User: A phenylalanine sits in a loop of TsaE from Rhodospirillaceae, just ahead of a beta strand. How does this 64-residue minibinder meet that site?

Target: MKITVPSAAAFSFTAKSLTATQSLAQELSALADKGDVIALRGDLGMGKSAFARAFIQARAGVPIEVPSPTFTLVQTYELPSGLISHFDLYRLNDASDAYELGLDDAFGGITLIEWPERLGDGLPRDPLIIDFAPADAPDARKISLQGGTSWAGRLDFLRLKF

Starting binder: RFIVLRIGRIRIVVNPRHMKRPARRVLALQRALDAGDADEALLREWQEAVREFFRDLDEDERRR

Computed backbone of the complex, before any changes:
């Protein structure tokens, strides 16, 4: 099932390498606020976890280890700037289990969700959706961002940088 | 019901049905530390278990 949210703003660019994906994450971490949900879509190996790691590390402002969440379902970081919850729903057996993982509590902070399709209609109304797709070179990715009203100004700002 | 591992500033929720030995070791040592029996050896053992657990998570990700 594909998650589709009407967007007020969108743009895309080609990330020539993982460094560009990490730079996007760093810029977004500075723009994100409490209550934001960032949904990360894309196939295995497209850079979603690298994005999430860079986002969390930039938000932390100090060295912090960010282990893979794929086999643990959710990891929550208690930072001075607030909570960040990192969900990887690849191995989720039942969409209803997401609530037992603390999804409702996570929405009180910043929430990063890999494989959000597993939630069905469980996302809030105005997430930022980031799609990671292959591009013309092996290390390159086509990254597309879509957001509603709350993201429109922030995406306009990001577009100037990428 | 899910299990919560507490590793510094990180809370990691795991499915007990799928816990492998590294995660179980972290949990056992966490409970021992919570019981107030902490000493340097127990803390070092917990730190080593956490390193093994994180390594195992990263290795599992690479295998899929």
């Amino acid at each position: 099932m594909k998650i589709t949210v009407p967007s007020a703003a969108a743009f895309s660019f080609t990330a020539k390498s993982l460094t560009a994906t990490q730079s996007l994450a760093q810029e977004l971490s500075a723009l994100a606020d409490k209550g934001d949900v960032i949904a990360l879509r894309g196939d295995l190996g497209m850079g979603k976890s690298a994005f999430a790691r860079a986002f969390i590390q930039a938000r932390a402002g100090v060295p912090i280890e960010v282990p893979s969440p794929t086999f643990t379902l959710v990891q929550t970081y208690e930072l001075p700037s607030g909570l960040i919850s990192h969900f990887d729903l690849y191995r989720l057996n039942d969409a209803s289990d997401a609530y037992e993982l603390g999804l409702d509590d996570a929405f009180g902070g910043i929430t990063l969700i890999e494989w959000p399709e597993r939630l069905g209609d469980g996302l809030p109304r105005d997430p930022l959706i980031i799609d990671f797709a292959p591009a013309d070179a092996p290390d390159a990715r086509k990254i597309s961002l879509q957001g509603g009203t709350s993201w429109a100004g922030r995406l306009d700002f990001l577009r100037l940088k990428f | 019901r899910f299990i919560v591992l507490r590793i510094g500033r990180i809370r990691i929720v795991v499915n007990p049905r799928h816990m492998k030995r590294p995660a179980r070791r972290v949990l056992a040592l966490q409970r021992a530390l919570d019981a107030g029996d902490a000493d340097e050896a127990l803390l070092r053992e917990w730190q080593e278990a956490v390193r093994e657990f994180f390594r195992d998570l990263d290795e599992d990700e690479r295998r899929r």

Expert: The structures and binding outcomes here are all computed predictions, not measurements. The binder's second strand pairs with the target strand running from Leu73 to Glu78. Its second helix lies along the target loop from Pro67 to Thr72, which includes that phenylalanine, Phe71.

User: What does mutating the binder with I10W/D60I do in the first round?

Expert: Predicted binding is much weaker. Originally, the binder's strand residue Ile10 rests against target Tyr77, and its helix residue Asp60 against target Phe71. The variant has no reliable bound structure. Tryptophan may crowd the paired strands, but either mutation could be responsible.

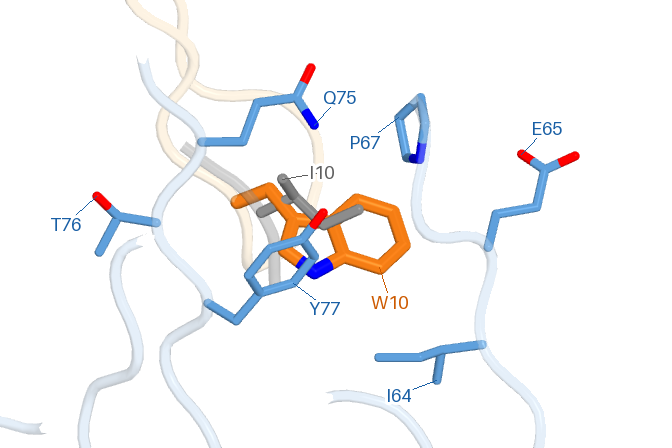
I10W beside target Pro67, Gln75 and Tyr77, with the old side chain gray, the new one orange and target residues blue. Throughout, dashed lines are the polar contacts of just the one model drawn; only those that persist from model to model count as bonds in the text.

User: And I10H/E61F?

Expert: This pair is also expected to hurt badly, and no dependable complex emerges. Histidine makes binder position 10 more polar, while phenylalanine cannot keep the hydrogen bond from binder Glu61 to target Ser68. Their effects cannot be separated.

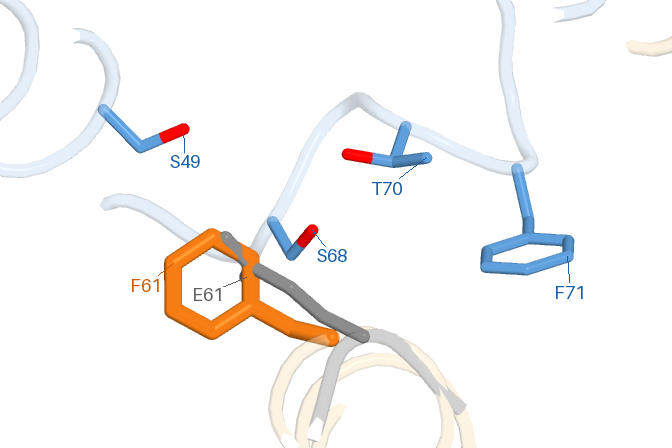
E61F, laid onto the earlier design's pose, near target Ser68, Thr70 and Phe71.

User: What about F2L/E61T?

Expert: It underperforms severely in silico, leaving the binder's placement uncertain. The binder's loop residue Phe2 lies against target Leu73, Glu100 and Leu101. Leucine may cover less of that patch, and threonine may be too short to reach target Ser68.

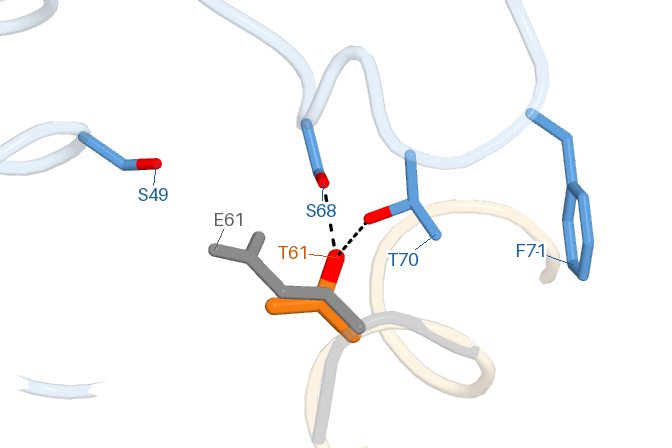
E61T near target Ser49, Ser68 and Phe71.

User: How does I12E fare?

Expert: It is predicted to weaken binding greatly, with no convincing docked arrangement. Binder Ile12 sits in the pairing strand, against target Thr72 and Gln75. Those neighbours are polar, but placing a charge between the packed surfaces probably costs too much in lost hydration.

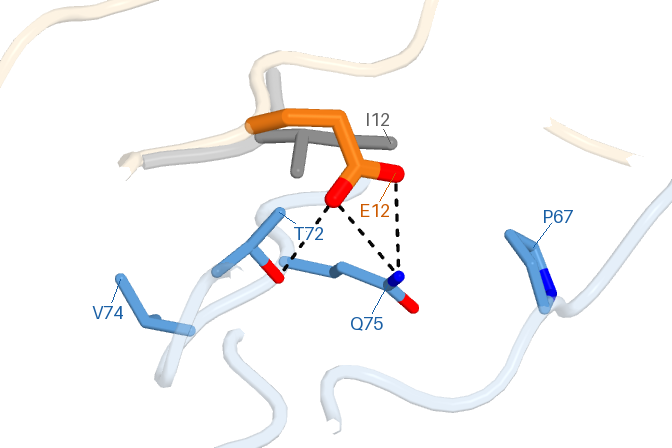
I12E among target Pro67, Thr72, Val74 and Gln75.

User: And L57E, in the binder's second helix?

Expert: Predicted binding is weaker. Leucine packs against target Thr72, whereas glutamate only grazes the target loop from Ser68 to Thr72. Binder Asp58 gains a salt bridge to target Arg53, but binder Arg64 loses its hydrogen bond to target Thr70. A carboxylate may be a poor partner for the loop's backbone oxygens.

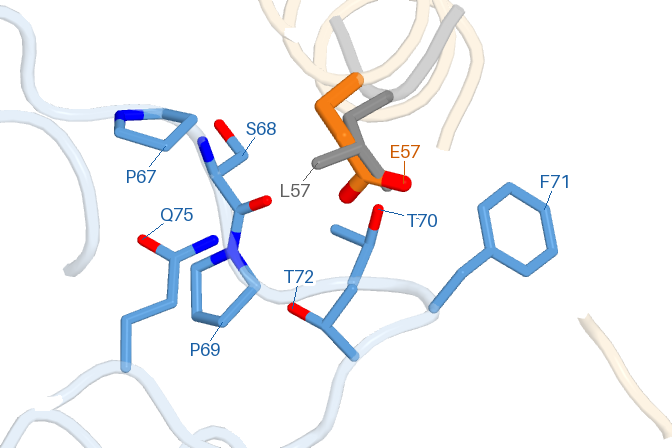
L57E beside the target loop from Pro67 to Thr72.

User: What happens with R51K?

Expert: Predicted binding is essentially unchanged. Neither side chain at this binder helix position makes lasting contact with the target, and the positive charge is preserved. The starting design remains the running best.

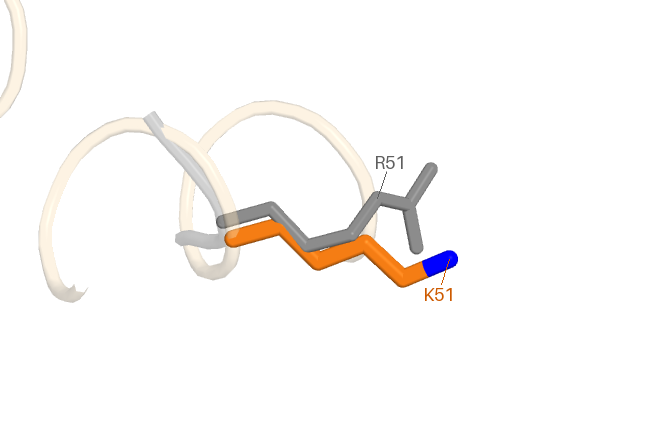
R51K, with no target residue close enough to be drawn.

User: What about F2W?

Expert: It is predicted to strengthen binding and becomes the running best. The binder's tryptophan keeps the contacts with target Leu73 and Leu101, and touches Asp97 in place of Glu100. Its broader ring plausibly covers the two leucines more fully.

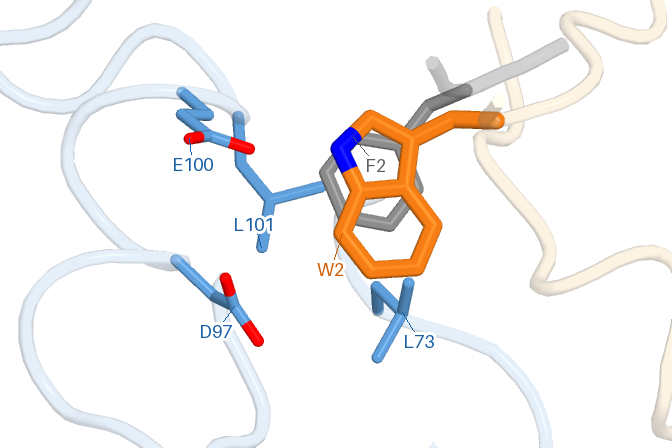
F2W against target Leu73, Asp97, Glu100 and Leu101.

User: With that in place, what does V14M/L57Q do?

Expert: The pair outperforms the running best in silico, and both mutations are kept. Binder Met14 packs against target Thr72, as valine did. Binder Gln57 trades leucine's packing on target Pro67 and Thr72 for hydrogen bonds to the backbone of Ser68 and Thr70. Binder His18 also comes to touch target Arg91, and binder Asp60 reaches target Thr70.

Unlike glutamate, glutamine is neutral and can donate hydrogen bonds, which may explain their different fit to this loop. Still, the gain belongs to the pair.

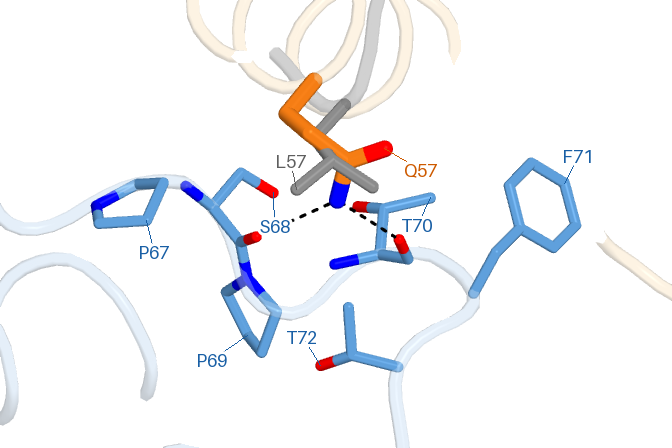
L57Q beside target Pro67, Ser68, Thr70 and Thr72.

User: Next is I12F/F54A.

Expert: It is expected to hurt considerably. Binder Phe12 retains target Thr72 and Gln75 and adds Pro67, but alanine abandons the packing of binder Phe54 on target Glu65 and Pro67. Binder Gln57 also swaps its bond to the target's Thr70 backbone for one to Thr72. The new ring apparently cannot stand in for the lost one.

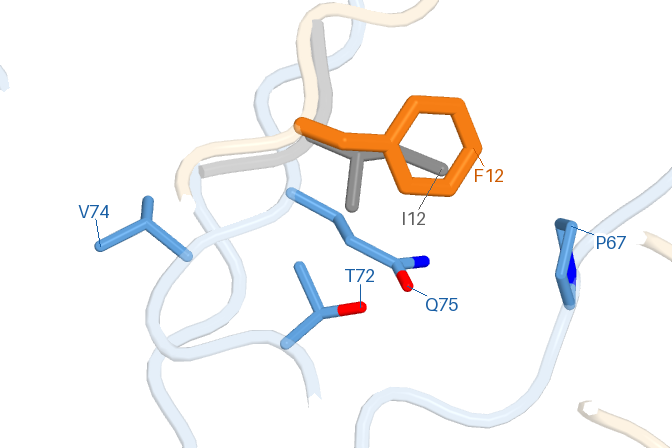
I12F near target Pro67, Thr72 and Gln75.

User: How about W2N/M14H?

Expert: Predicted binding is far weaker, with no trustworthy placement of the binder. Asparagine removes the binder's large ring from target Leu73 and Leu101, and histidine replaces the flexible methionine against target Thr72. Lost nonpolar packing is a plausible cause at either position.

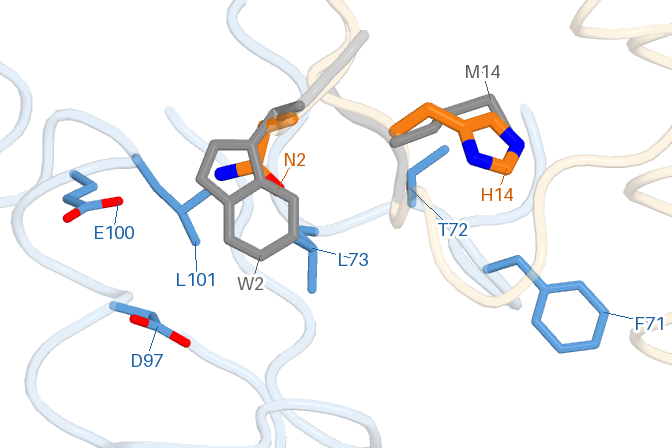
W2N/M14H with target Thr72, Leu73, Asp97 and Leu101.

User: And V13A?

Expert: It underperforms by a wide margin in silico. Binder Val13 packs against target Val74 and forms backbone hydrogen bonds with Leu73 and Val74. Alanine keeps only the backbone link to Val74. Farther away, binder His18 leaves target Arg91, and binder Asp58 loses its salt bridge to target Arg53. Valine's branched side chain favors strand geometry, so it probably steadies the pairing as well as filling space.

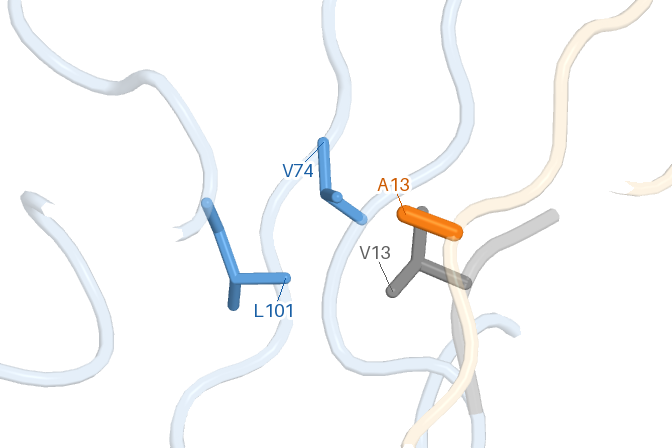
V13A near target Val74 and Leu101.

User: What does I12R/N15S give?

Expert: The pair is predicted to weaken binding sharply, and no credible complex forms. The binder's loop residue Asn15 only brushes target Leu73, whereas binder Ile12 packs against target Thr72 and Gln75. Given the glutamate result, a charge at position 12 is the likelier culprit, though the serine is not tested alone.

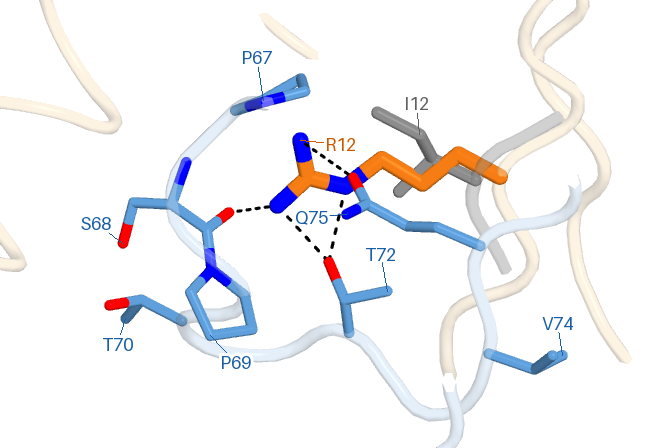
I12R among target Pro67, Thr72, Val74 and Gln75.

User: And I10P?

Expert: Predicted binding is much weaker, and the bound arrangement is unresolved. Proline replaces the binder isoleucine resting on target Tyr77. It also lacks a backbone NH and restricts the chain, so it probably distorts the strand between binder Arg9 and Arg11, which bond to the backbone of target Glu78 and Thr76.

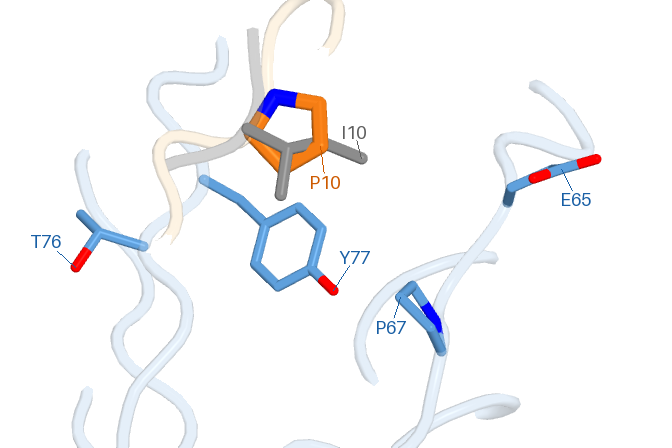
I10P near target Pro67, Thr76 and Tyr77.

User: What does I12F do by itself?

Expert: It is expected to hurt, though less than when combined with F54A. The ring again touches target Pro67, Thr72 and Gln75. Binder Arg6 gains a salt bridge to target Glu78, binder Ile10 meets target Pro67, and binder Lys20 meets target Phe71. These added contacts don't explain the decline; perhaps the ring fits less comfortably than isoleucine. Comparing the two rounds also suggests that binder Phe54 contributes.

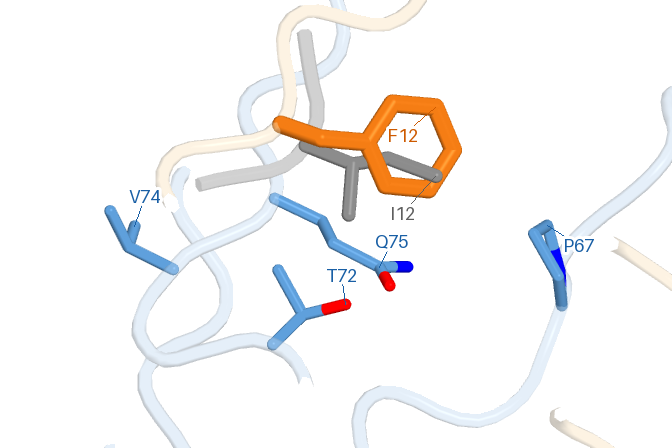
I12F with target Pro67, Thr72, Val74 and Gln75.

User: How does H18D/D56A fare?

Expert: Predicted binding is stronger, and this becomes the running best. In a binder loop, His18 touches target Phe71 and Arg91. Aspartate gives up Phe71 but adds a salt bridge to Arg91, while binder Lys20 settles against Phe71. Binder position 56 has no persistent target contact before or after. The charge pairing is an appealing explanation, but alanine could also help by stabilizing the binder's helix.

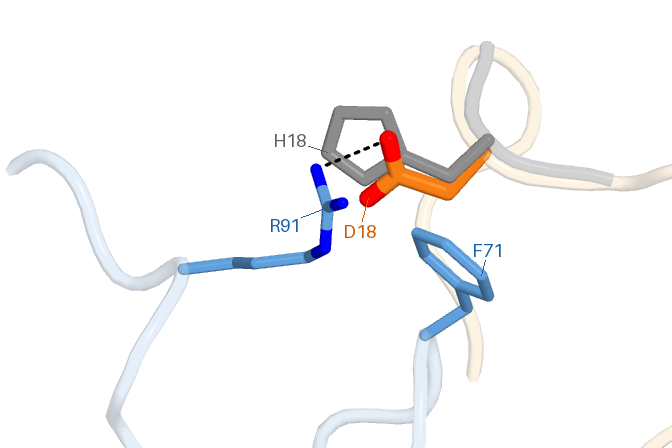
H18D beside target Phe71 and Arg91.

User: What about R9N/I12S?

Expert: It underperforms heavily in silico, without a well-defined complex. The binder's loop residue Arg9 lies against target Ile64 and Pro80, and its backbone bonds to target Glu78. Asparagine shortens that side chain, while serine removes most of the nonpolar bulk that binder Ile12 sets against target Thr72 and Gln75. Either could matter.

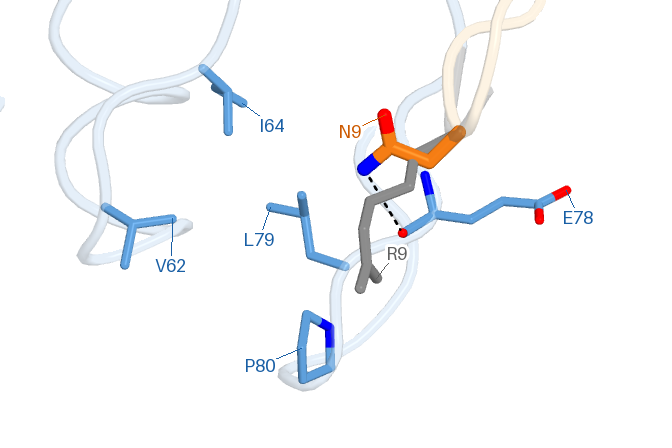
R9N near target Ile64, Glu78 and Pro80.

User: And R9G/D60A?

Expert: Predicted binding stays about level, so neither mutation is kept. Binder Gly9 loses the packing on target Ile64 and Pro80 but preserves the backbone bond to Glu78. Binder Ala60 touches target Thr70 and Phe71, as aspartate does. Unless the effects cancel, neither original side chain seems essential, which points toward I12S as the trouble in the previous round.

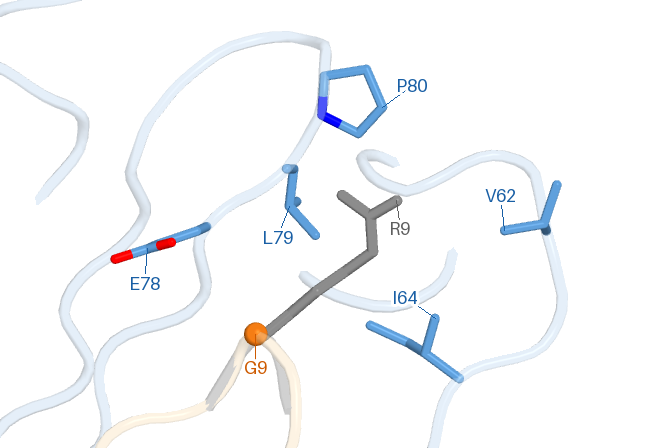
R9G near target Ile64, Glu78 and Pro80.

User: What does V13I do?

Expert: It makes little difference in silico and is not carried forward. Isoleucine preserves the backbone bonds to target Leu73 and Val74 and the packing on Val74. Binder Glu61 gains a salt bridge to target Arg53, without evident benefit. Unlike alanine, isoleucine shares valine's branching, which probably explains the tolerance.

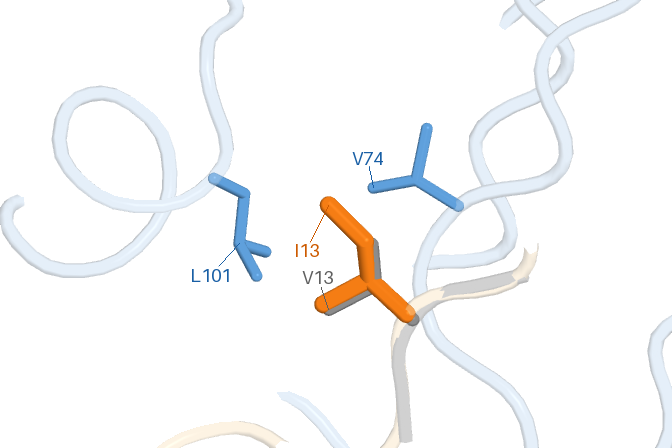
V13I near target Val74 and Leu101.

User: Which design comes out best overall, and what does this target want?

Expert: The best carries F2W/V14M/H18D/D56A/L57Q. Its predicted binding is far stronger than the starting design's, and its interface is modelled with confidence.

Final binder: RWIVLRIGRIRIVMNPRDMKRPARRVLALQRALDAGDADEALLREWQEAVREFFRAQDEDERRR

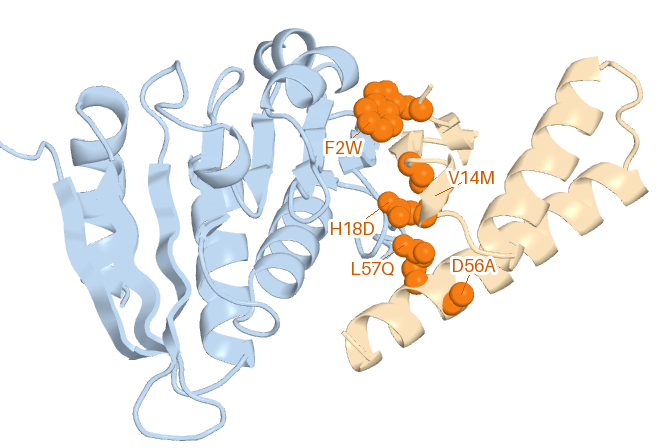
The whole final complex, with the target pale blue, the binder pale orange and side chains that differ from the start as orange spheres.

The predictions favor an intact binder strand paired with the target from Leu73 to Glu78, carrying branched nonpolar side chains: Ile10 against target Tyr77, Ile12 against target Thr72 and Gln75, and valine or isoleucine at 13 against target Val74. They also favor large aromatics, with binder Trp2 over target Leu73 and Leu101 and, less directly shown, binder Phe54 on target Glu65 and Pro67.

Around the target loop, they support a neutral hydrogen-bond donor at binder position 57, methionine at 14 and an acid at 18 facing target Arg91, though each comes from a paired mutation. Binder Glu61 is worth retaining beside target Ser68, on similarly mixed evidence, while the side chains at binder positions 9, 51 and 60 appear more adaptable. In the binder, the predictions argue against proline at 10, charge or a bulky ring at 12, alanine at 13 and glutamate at 57.